# Changing a minibinder against a Roadblock/LAMTOR2 domain

A tyrosine on an exposed strand was the landmark of this site, offering a partner its backbone, its ring and its hydroxyl group. It belonged to our target, a Roadblock/LAMTOR2 domain-containing protein from Thermofilaceae, in which that strand lay between largely hydrophobic helical surfaces. Nothing here was measured: every structure and every outcome was a computed prediction.

The target sequence: MENISGKVRAEVEKFIRSNNRYKGAIILLRGDSIVVGESPSELGRAVRDVVSLIDTAFRRLLAGPPRYFVAEGEGFGVSYGKFGFDGAVVLVYSELPIGVAMYDVKNLCRTLSTLAQ

The starting binder, 69 residues long: MIMTKKEQKKLAKSLLKLLNSKSVKIMIFNEDDDTIKKIEIKDKDDVEFLLIFFDNGKEIEKEFVPVKE

At the outset, the binder's first strand paired with the target's backbone at Arg67, Tyr68, Val70 and Glu72. Its helix rested against target residues including Leu53, Ala57 and Leu61. Each mutant made three changes to the best design so far.

Mutant 1. Ile26Leu, Asn30Asp and Lys68Pro together underperformed the starting design in silico. In the binder's first strand, Ile26 had rested on target Phe69 and Ala71, while Asn30 in the next loop had met target Pro65. Binder Lys68 had no steady partner. The mutant could not be placed reliably, so the cause stayed open.

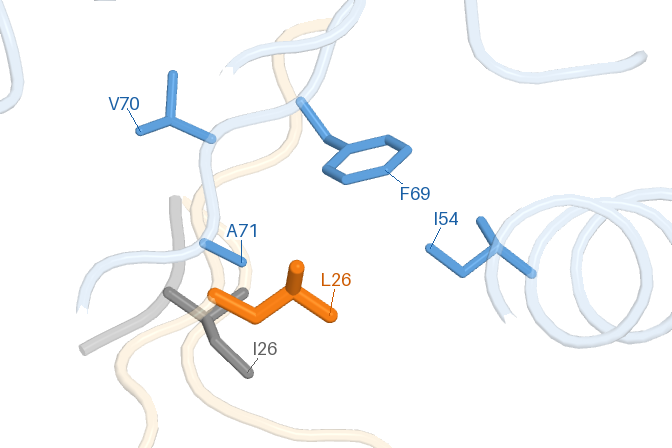
Ile26Leu is shown near target Phe69 and Ala71, with the old side chain gray, the new one orange and target residues blue. Throughout, dashed lines are the polar contacts of just the one model drawn; the description keeps to bonds found in a majority of the models.

Mutant 2. Glu7Asp, Ile28Val and Glu31Asp were predicted to destabilize the complex. Binder Ile28 had lain against target Phe58 and Phe69, and the binder's loop residue Glu31 had reached target Tyr68, Lys106 and Arg110. Each change removed one carbon, so lost reach was a possible explanation, but no dependable pose emerged to confirm it.

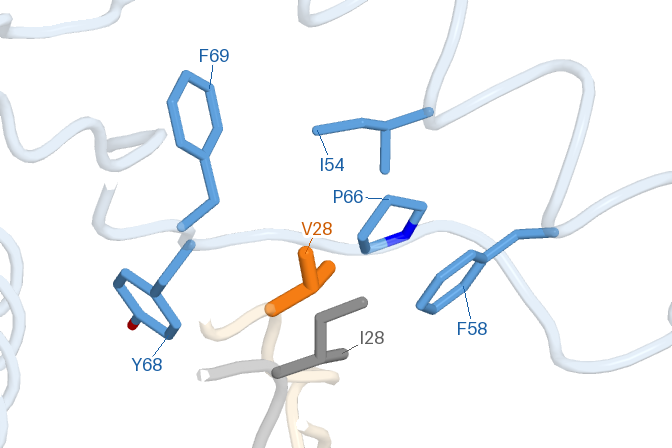
Ile28Val is shown with target Ile54, Phe58 and Phe69.

Mutant 3. With Met1Ile, Val24Phe and Glu69Asp, the binder was predicted to bind more weakly. Its strand residue Val24 had touched target Ala71, and its terminal Glu69 had formed a salt bridge with target Arg60. A ring may have crowded the paired strands, although the new arrangement was uncertain.

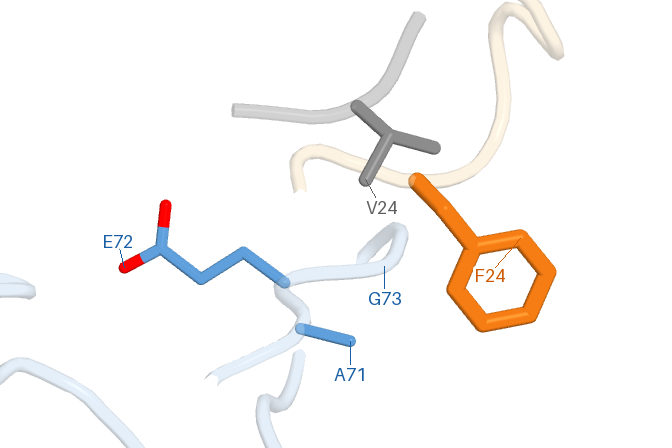
Val24Phe is shown beside target Ala71, Glu72 and Gly73.

Mutant 4. After Met3Gly, Leu18Phe and Ile26Val, the modelled interface deteriorated. Binder Met3 had leaned on target Arg60, while Leu18 in the binder's helix and Ile26 in its strand had converged on target Phe69. Enlarging one and shrinking the other perhaps spoiled their shared fit, but no clear pose remained to inspect.

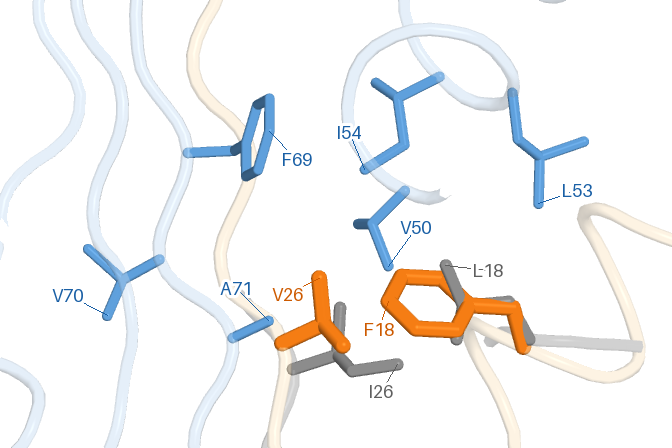
Leu18Phe and Ile26Val are shown with target Leu53, Ile54, Phe69 and Ala71.

Mutant 5. The combination of Ile26Gln, Ile39Val and Phe64Tyr was predicted to be damaging. Phe64, in the binder's fourth strand, had touched target Leu61, whereas binder Ile39 had no stable contact. Placement was unreliable, but a polar glutamine seemed a poor match for target Phe69 and Ala71, whose side chains offered it no hydrogen bonds.

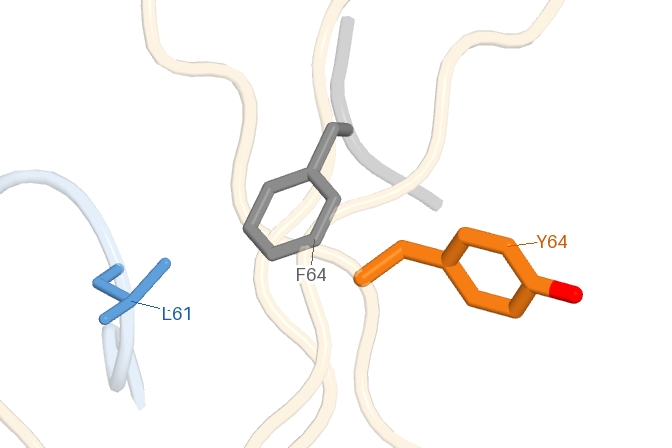
Phe64Tyr is overlaid on the earlier pose beside target Leu61.

Mutant 6. Leu11Tyr, Ala12Leu and Glu31Tyr gave weaker predicted binding. Both of the binder's helix positions had contacted target Leu61, where larger side chains may have been hard to accommodate. Tyrosine also lacked the charge that had linked binder Glu31 to target Arg110. The new contacts could not be established.

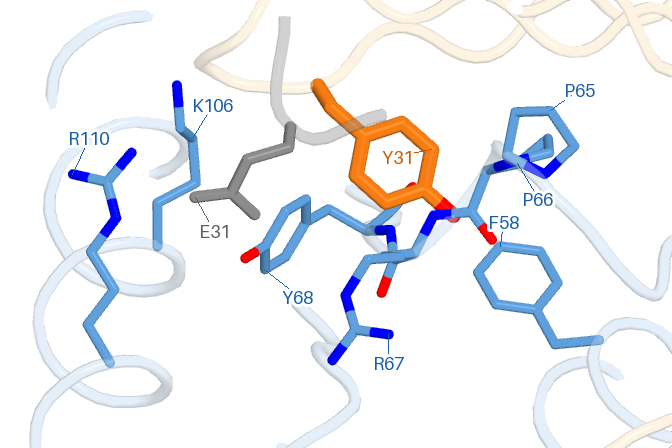
Glu31Tyr is overlaid on the earlier pose near target Tyr68, Lys106 and Arg110.

Mutant 7. Carrying Phe54Leu, Lys62Tyr and Glu69Asp, this mutant underperformed in silico. Phe54, in the binder's third strand, had covered target Pro66, and binder Lys62 had only grazed target Leu61. The acid paired with target Arg60 was shortened again, but without a trustworthy pose no single change could be blamed.

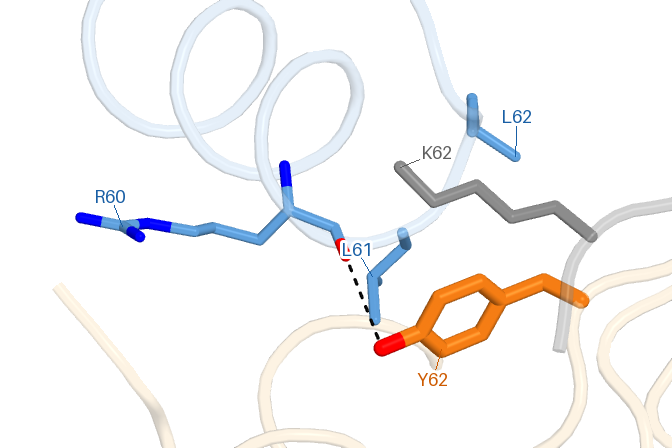
Lys62Tyr is shown with target Arg60, Leu61 and Leu62.

Mutant 8. Leu11Val, Met27Phe and Phe29Leu were predicted to destabilize the complex. Binder Met27 had met target Ile98, and binder Phe29 had nestled among target Tyr68, Phe69, Val70, Met102 and Lys106. Leucine plausibly filled that space less well, and valine generally suits a helix less than leucine does. The mutant's position remained unresolved.

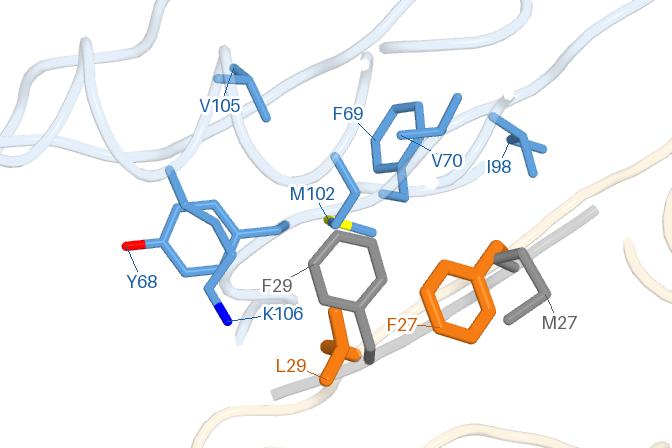
Phe29Leu and Met27Phe are shown with target Tyr68, Val70, Ile98 and Met102.

Mutant 9. With Ile26Lys, Met27Gln and Phe54Asn, the modelled interface deteriorated. Three hydrophobic binder residues, which between them had covered target Pro66, Phe69, Ala71 and Ile98, became charged or polar. Burying such groups costs them their contact with water, which may explain why no convincing pose appeared.

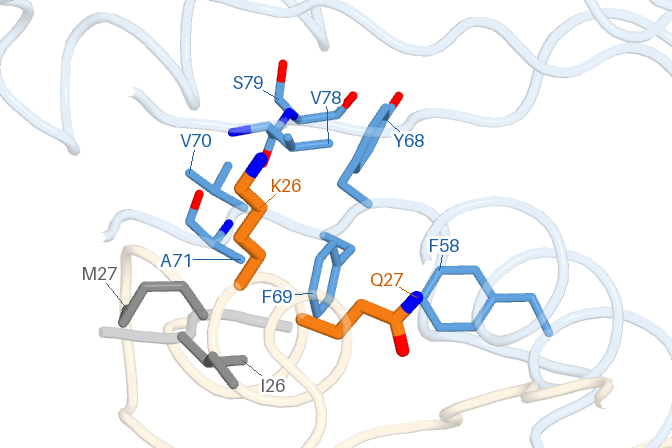
Met27Gln and Ile26Lys are overlaid on the earlier pose near target Phe69, Val70 and Ala71.

Mutant 10. Val24Glu, Lys62Ile and Glu69Asp were predicted to be damaging, leaving the starting binder as the best design so far. An acid replaced the binder valine that had touched target Ala71, and the geometry became uncertain. All three mutants carrying Glu69Asp had now lost ground, though always with other changes present.

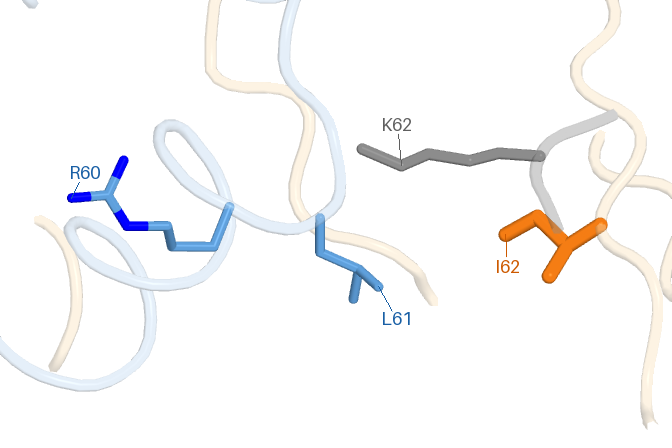
Lys62Ile is overlaid on the earlier pose beside target Arg60 and Leu61.

Mutant 11. Gln8Met, Ser23Glu and Glu31Asp outperformed the starting design in silico by a wide margin, and all three were carried forward. Binder Asp31 kept the hydrogen bond to target Tyr68 and the salt bridge to Arg110, gave up a backbone bond to Lys106, and added a bridge to Arg67. Binder Met8 had no steady contact, and Glu23 sat near the like charge of target Glu74. The whole binder also shifted: its Ile2 and Glu7 engaged target Arg60, while its Leu11 left target Thr56 and Ala57. The shorter acid may have suited this new pose, but Glu31Asp had also been in mutant 2, so credit belonged to the combination.

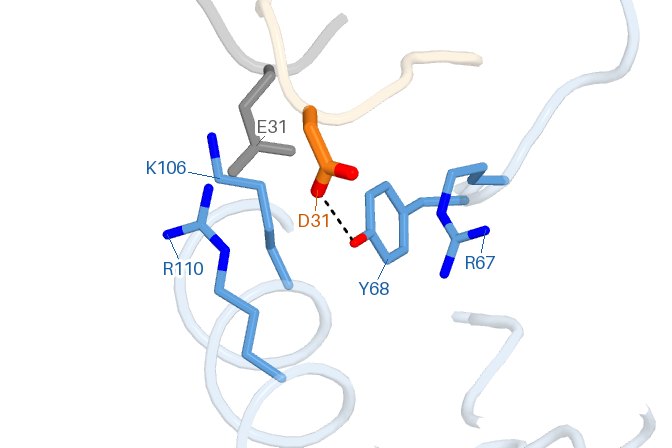
Glu31Asp is shown with target Arg67, Tyr68, Lys106 and Arg110.

Mutant 12. With Phe29Gly, Ile39Val and Phe54Asn, the binder was predicted to bind far more weakly than mutant 11. Its Gly29 still paired with the target backbone, but the ring's contacts with target Tyr68, Phe69, Val70 and Met102 vanished. Binder Val39 picked up target Phe58, and binder position 54 had no stable contact before or after. The missing ring was the likeliest cause.

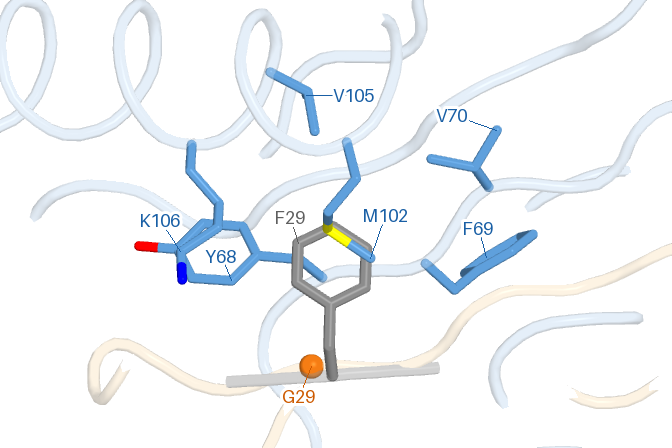
Phe29Gly is shown with target Tyr68, Phe69, Val70 and Met102.

Mutant 13. Ser21Ala, Glu23Ser and Asp31Glu underperformed the best design so far in silico. Lacking a hydroxyl, Ala21 in the binder's loop lost the serine's hydrogen bonds to target Glu74, although binder Ser23 gained a backbone bond there. Binder Glu31 held target Arg67 and Tyr68 but not Arg110, and binder Phe29 slipped off target Phe69 and Val70. Any of these losses could have outweighed removing the repulsion with target Glu74.

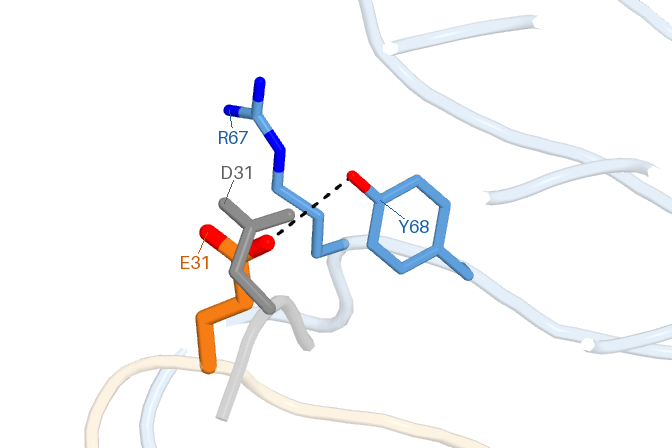
Asp31Glu is shown near target Arg67 and Tyr68, with the old binder overlaid on the new pose.

Mutant 14. Lys9Arg, Ile26Leu and Lys37Val were predicted to stabilize the complex, and this became the best design so far. The contacts did not explain why: binder Arg9 had no steady partner, Leu26 still met target Phe69 and Ala71, and Val37 still met target Phe58. Valine perhaps suited the binder's second strand and that aromatic neighbor better than lysine had. Ile26Leu, also present in mutant 1, was no guarantee of a gain.

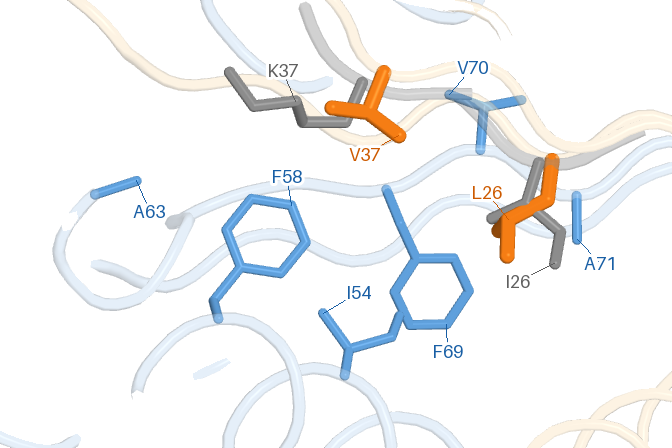
Ile26Leu and Lys37Val are shown with target Phe58, Phe69 and Ala71.

Mutant 15. After Leu19Ile, Asp31Asn and Ile36Leu, the modelled interface deteriorated sharply relative to mutant 14. At the end of the binder's helix, Ile19 kept target Gly73, Phe76 and Val78 but lost Ala71, Glu72 and Gly77. The binder's neutral Asn31 lost the salt bridge to target Arg67 and the hydrogen bond to Tyr68, and its Leu36 no longer held target Met102. Each seemingly conservative change thus shed contacts, suggesting that exact shape and charge mattered.

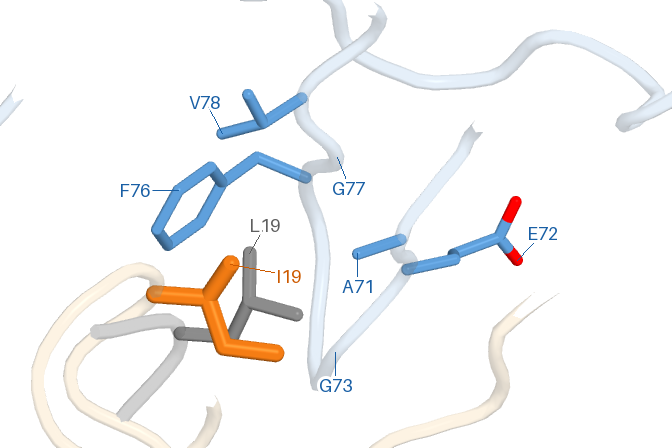
Leu19Ile is shown with target Ala71, Gly73, Phe76 and Val78.

Mutant 16. Ile28Val, Asn30Asp and Ile52Val were predicted to be severely damaging. Binder Ile28 had fitted against target Ile54, Phe58 and Pro66, and binder Asn30 had hydrogen-bonded to the backbone of target Arg67. Binder Ile52 had no lasting contact. Valine offered less bulk and aspartate lacked the amide's hydrogen-bond donor, but with no reliable pose these explanations remained inferences.

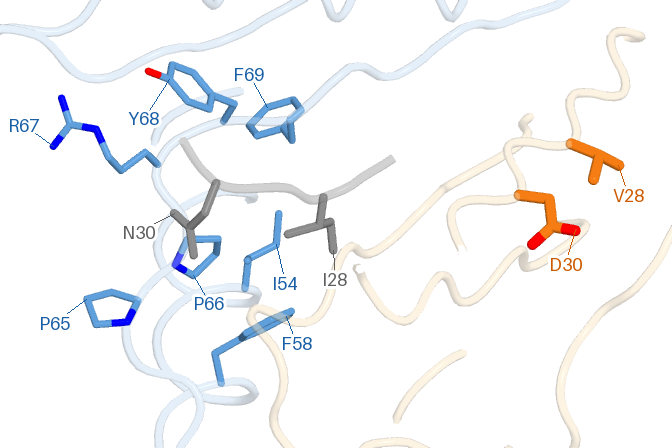
Ile28Val and Asn30Asp are overlaid on the earlier pose near target Ile54, Phe58, Pro66 and Arg67.

Mutant 17. Phe29Gly, Ile52Val and Lys68Pro led to much weaker predicted binding. Binder Gly29 retained its backbone bonds to target Arg67 and Tyr68 but lost all the ring's packing, including that on target Met102, Val105 and Lys106. Neither of the other positions steadily touched the target. As in mutant 12, strand pairing apparently could not make up for the absent side chain.

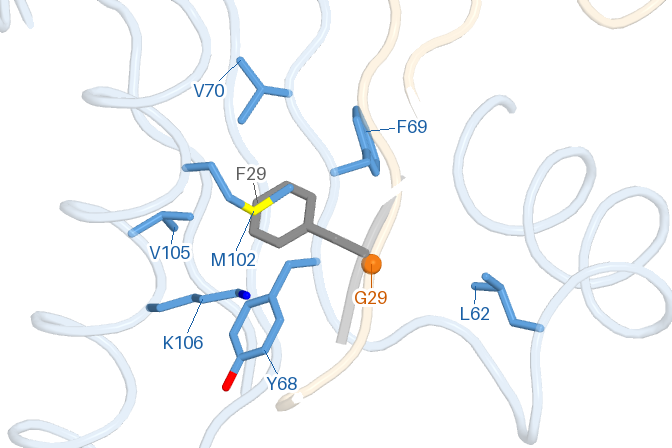
Phe29Gly is shown with target Tyr68, Met102, Val105 and Lys106.

Mutant 18. Together, Ile28Val, Phe29Gly and Asn30Asp were predicted to destabilize the complex greatly. These consecutive binder residues had gripped target Phe58 on one face of the paired strands, Met102 on the other and Pro66 at the end. Weakening all three holds probably explained why the binder found no definite position.

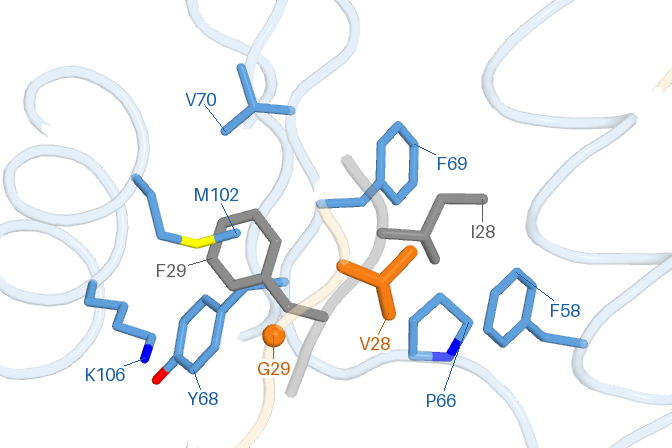
Phe29Gly and Ile28Val are shown with target Phe58, Pro66, Tyr68 and Met102.

Mutant 19. Lys22Leu, Glu23Asn and Met27Asp underperformed heavily in silico. Binder Lys22 had made a backbone hydrogen bond to target Glu74, and binder Met27 had paired with target Val70 while covering Ile98 and Met102. The new pose was uncertain, but a charge on that hydrophobic patch plausibly cost more than neutralizing binder Glu23 could return.

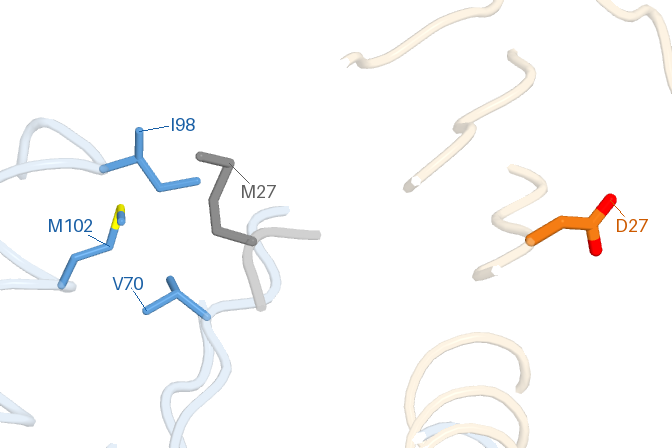
Met27Asp is overlaid on the earlier pose near target Val70, Ile98 and Met102.

The best design overall was mutant 14, which carried Gln8Met, Lys9Arg, Ser23Glu, Ile26Leu, Glu31Asp and Lys37Val. Its interface was modelled with confidence, and it was predicted to bind far more tightly than the starting binder.

Its sequence: MIMTKKEMRKLAKSLLKLLNSKEVKLMIFNDDDDTIVKIEIKDKDDVEFLLIFFDNGKEIEKEFVPVKE

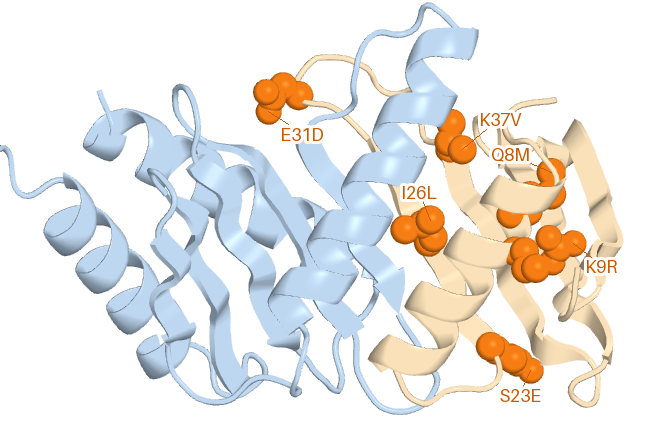
The final complex is shown with the target pale blue, the binder pale orange and the side chains that differ from the start as orange spheres.

So what did this target want? The predictions favored a binder strand paired with the target's edge from Arg67 to Glu72, with hydrophobic side chains on both faces. On one, binder Leu26 and Ile28 covered target Phe69, Ala71, Ile54 and Phe58, with binder Val37 alongside. On the other, binder Met27 and the aromatic Phe29 reached target Ile98, Met102 and Tyr68.

Around that strand, the favored binder had leucines at helix positions 11, 15, 18 and 19 against hydrophobic surface, Ser21 hydrogen-bonding to target Glu74, and Asn30 to the backbone of target Arg67. Its acids at positions 7 and 31 met target Arg60 and Arg67, respectively. Because changes always came in threes, these preferences remained inferences. The predictions argued most strongly against removing the ring at binder position 29, and also against mutants that made positions 26 or 27 polar, trimmed 28 while making 30 acidic, or reshaped 19 while neutralizing 31.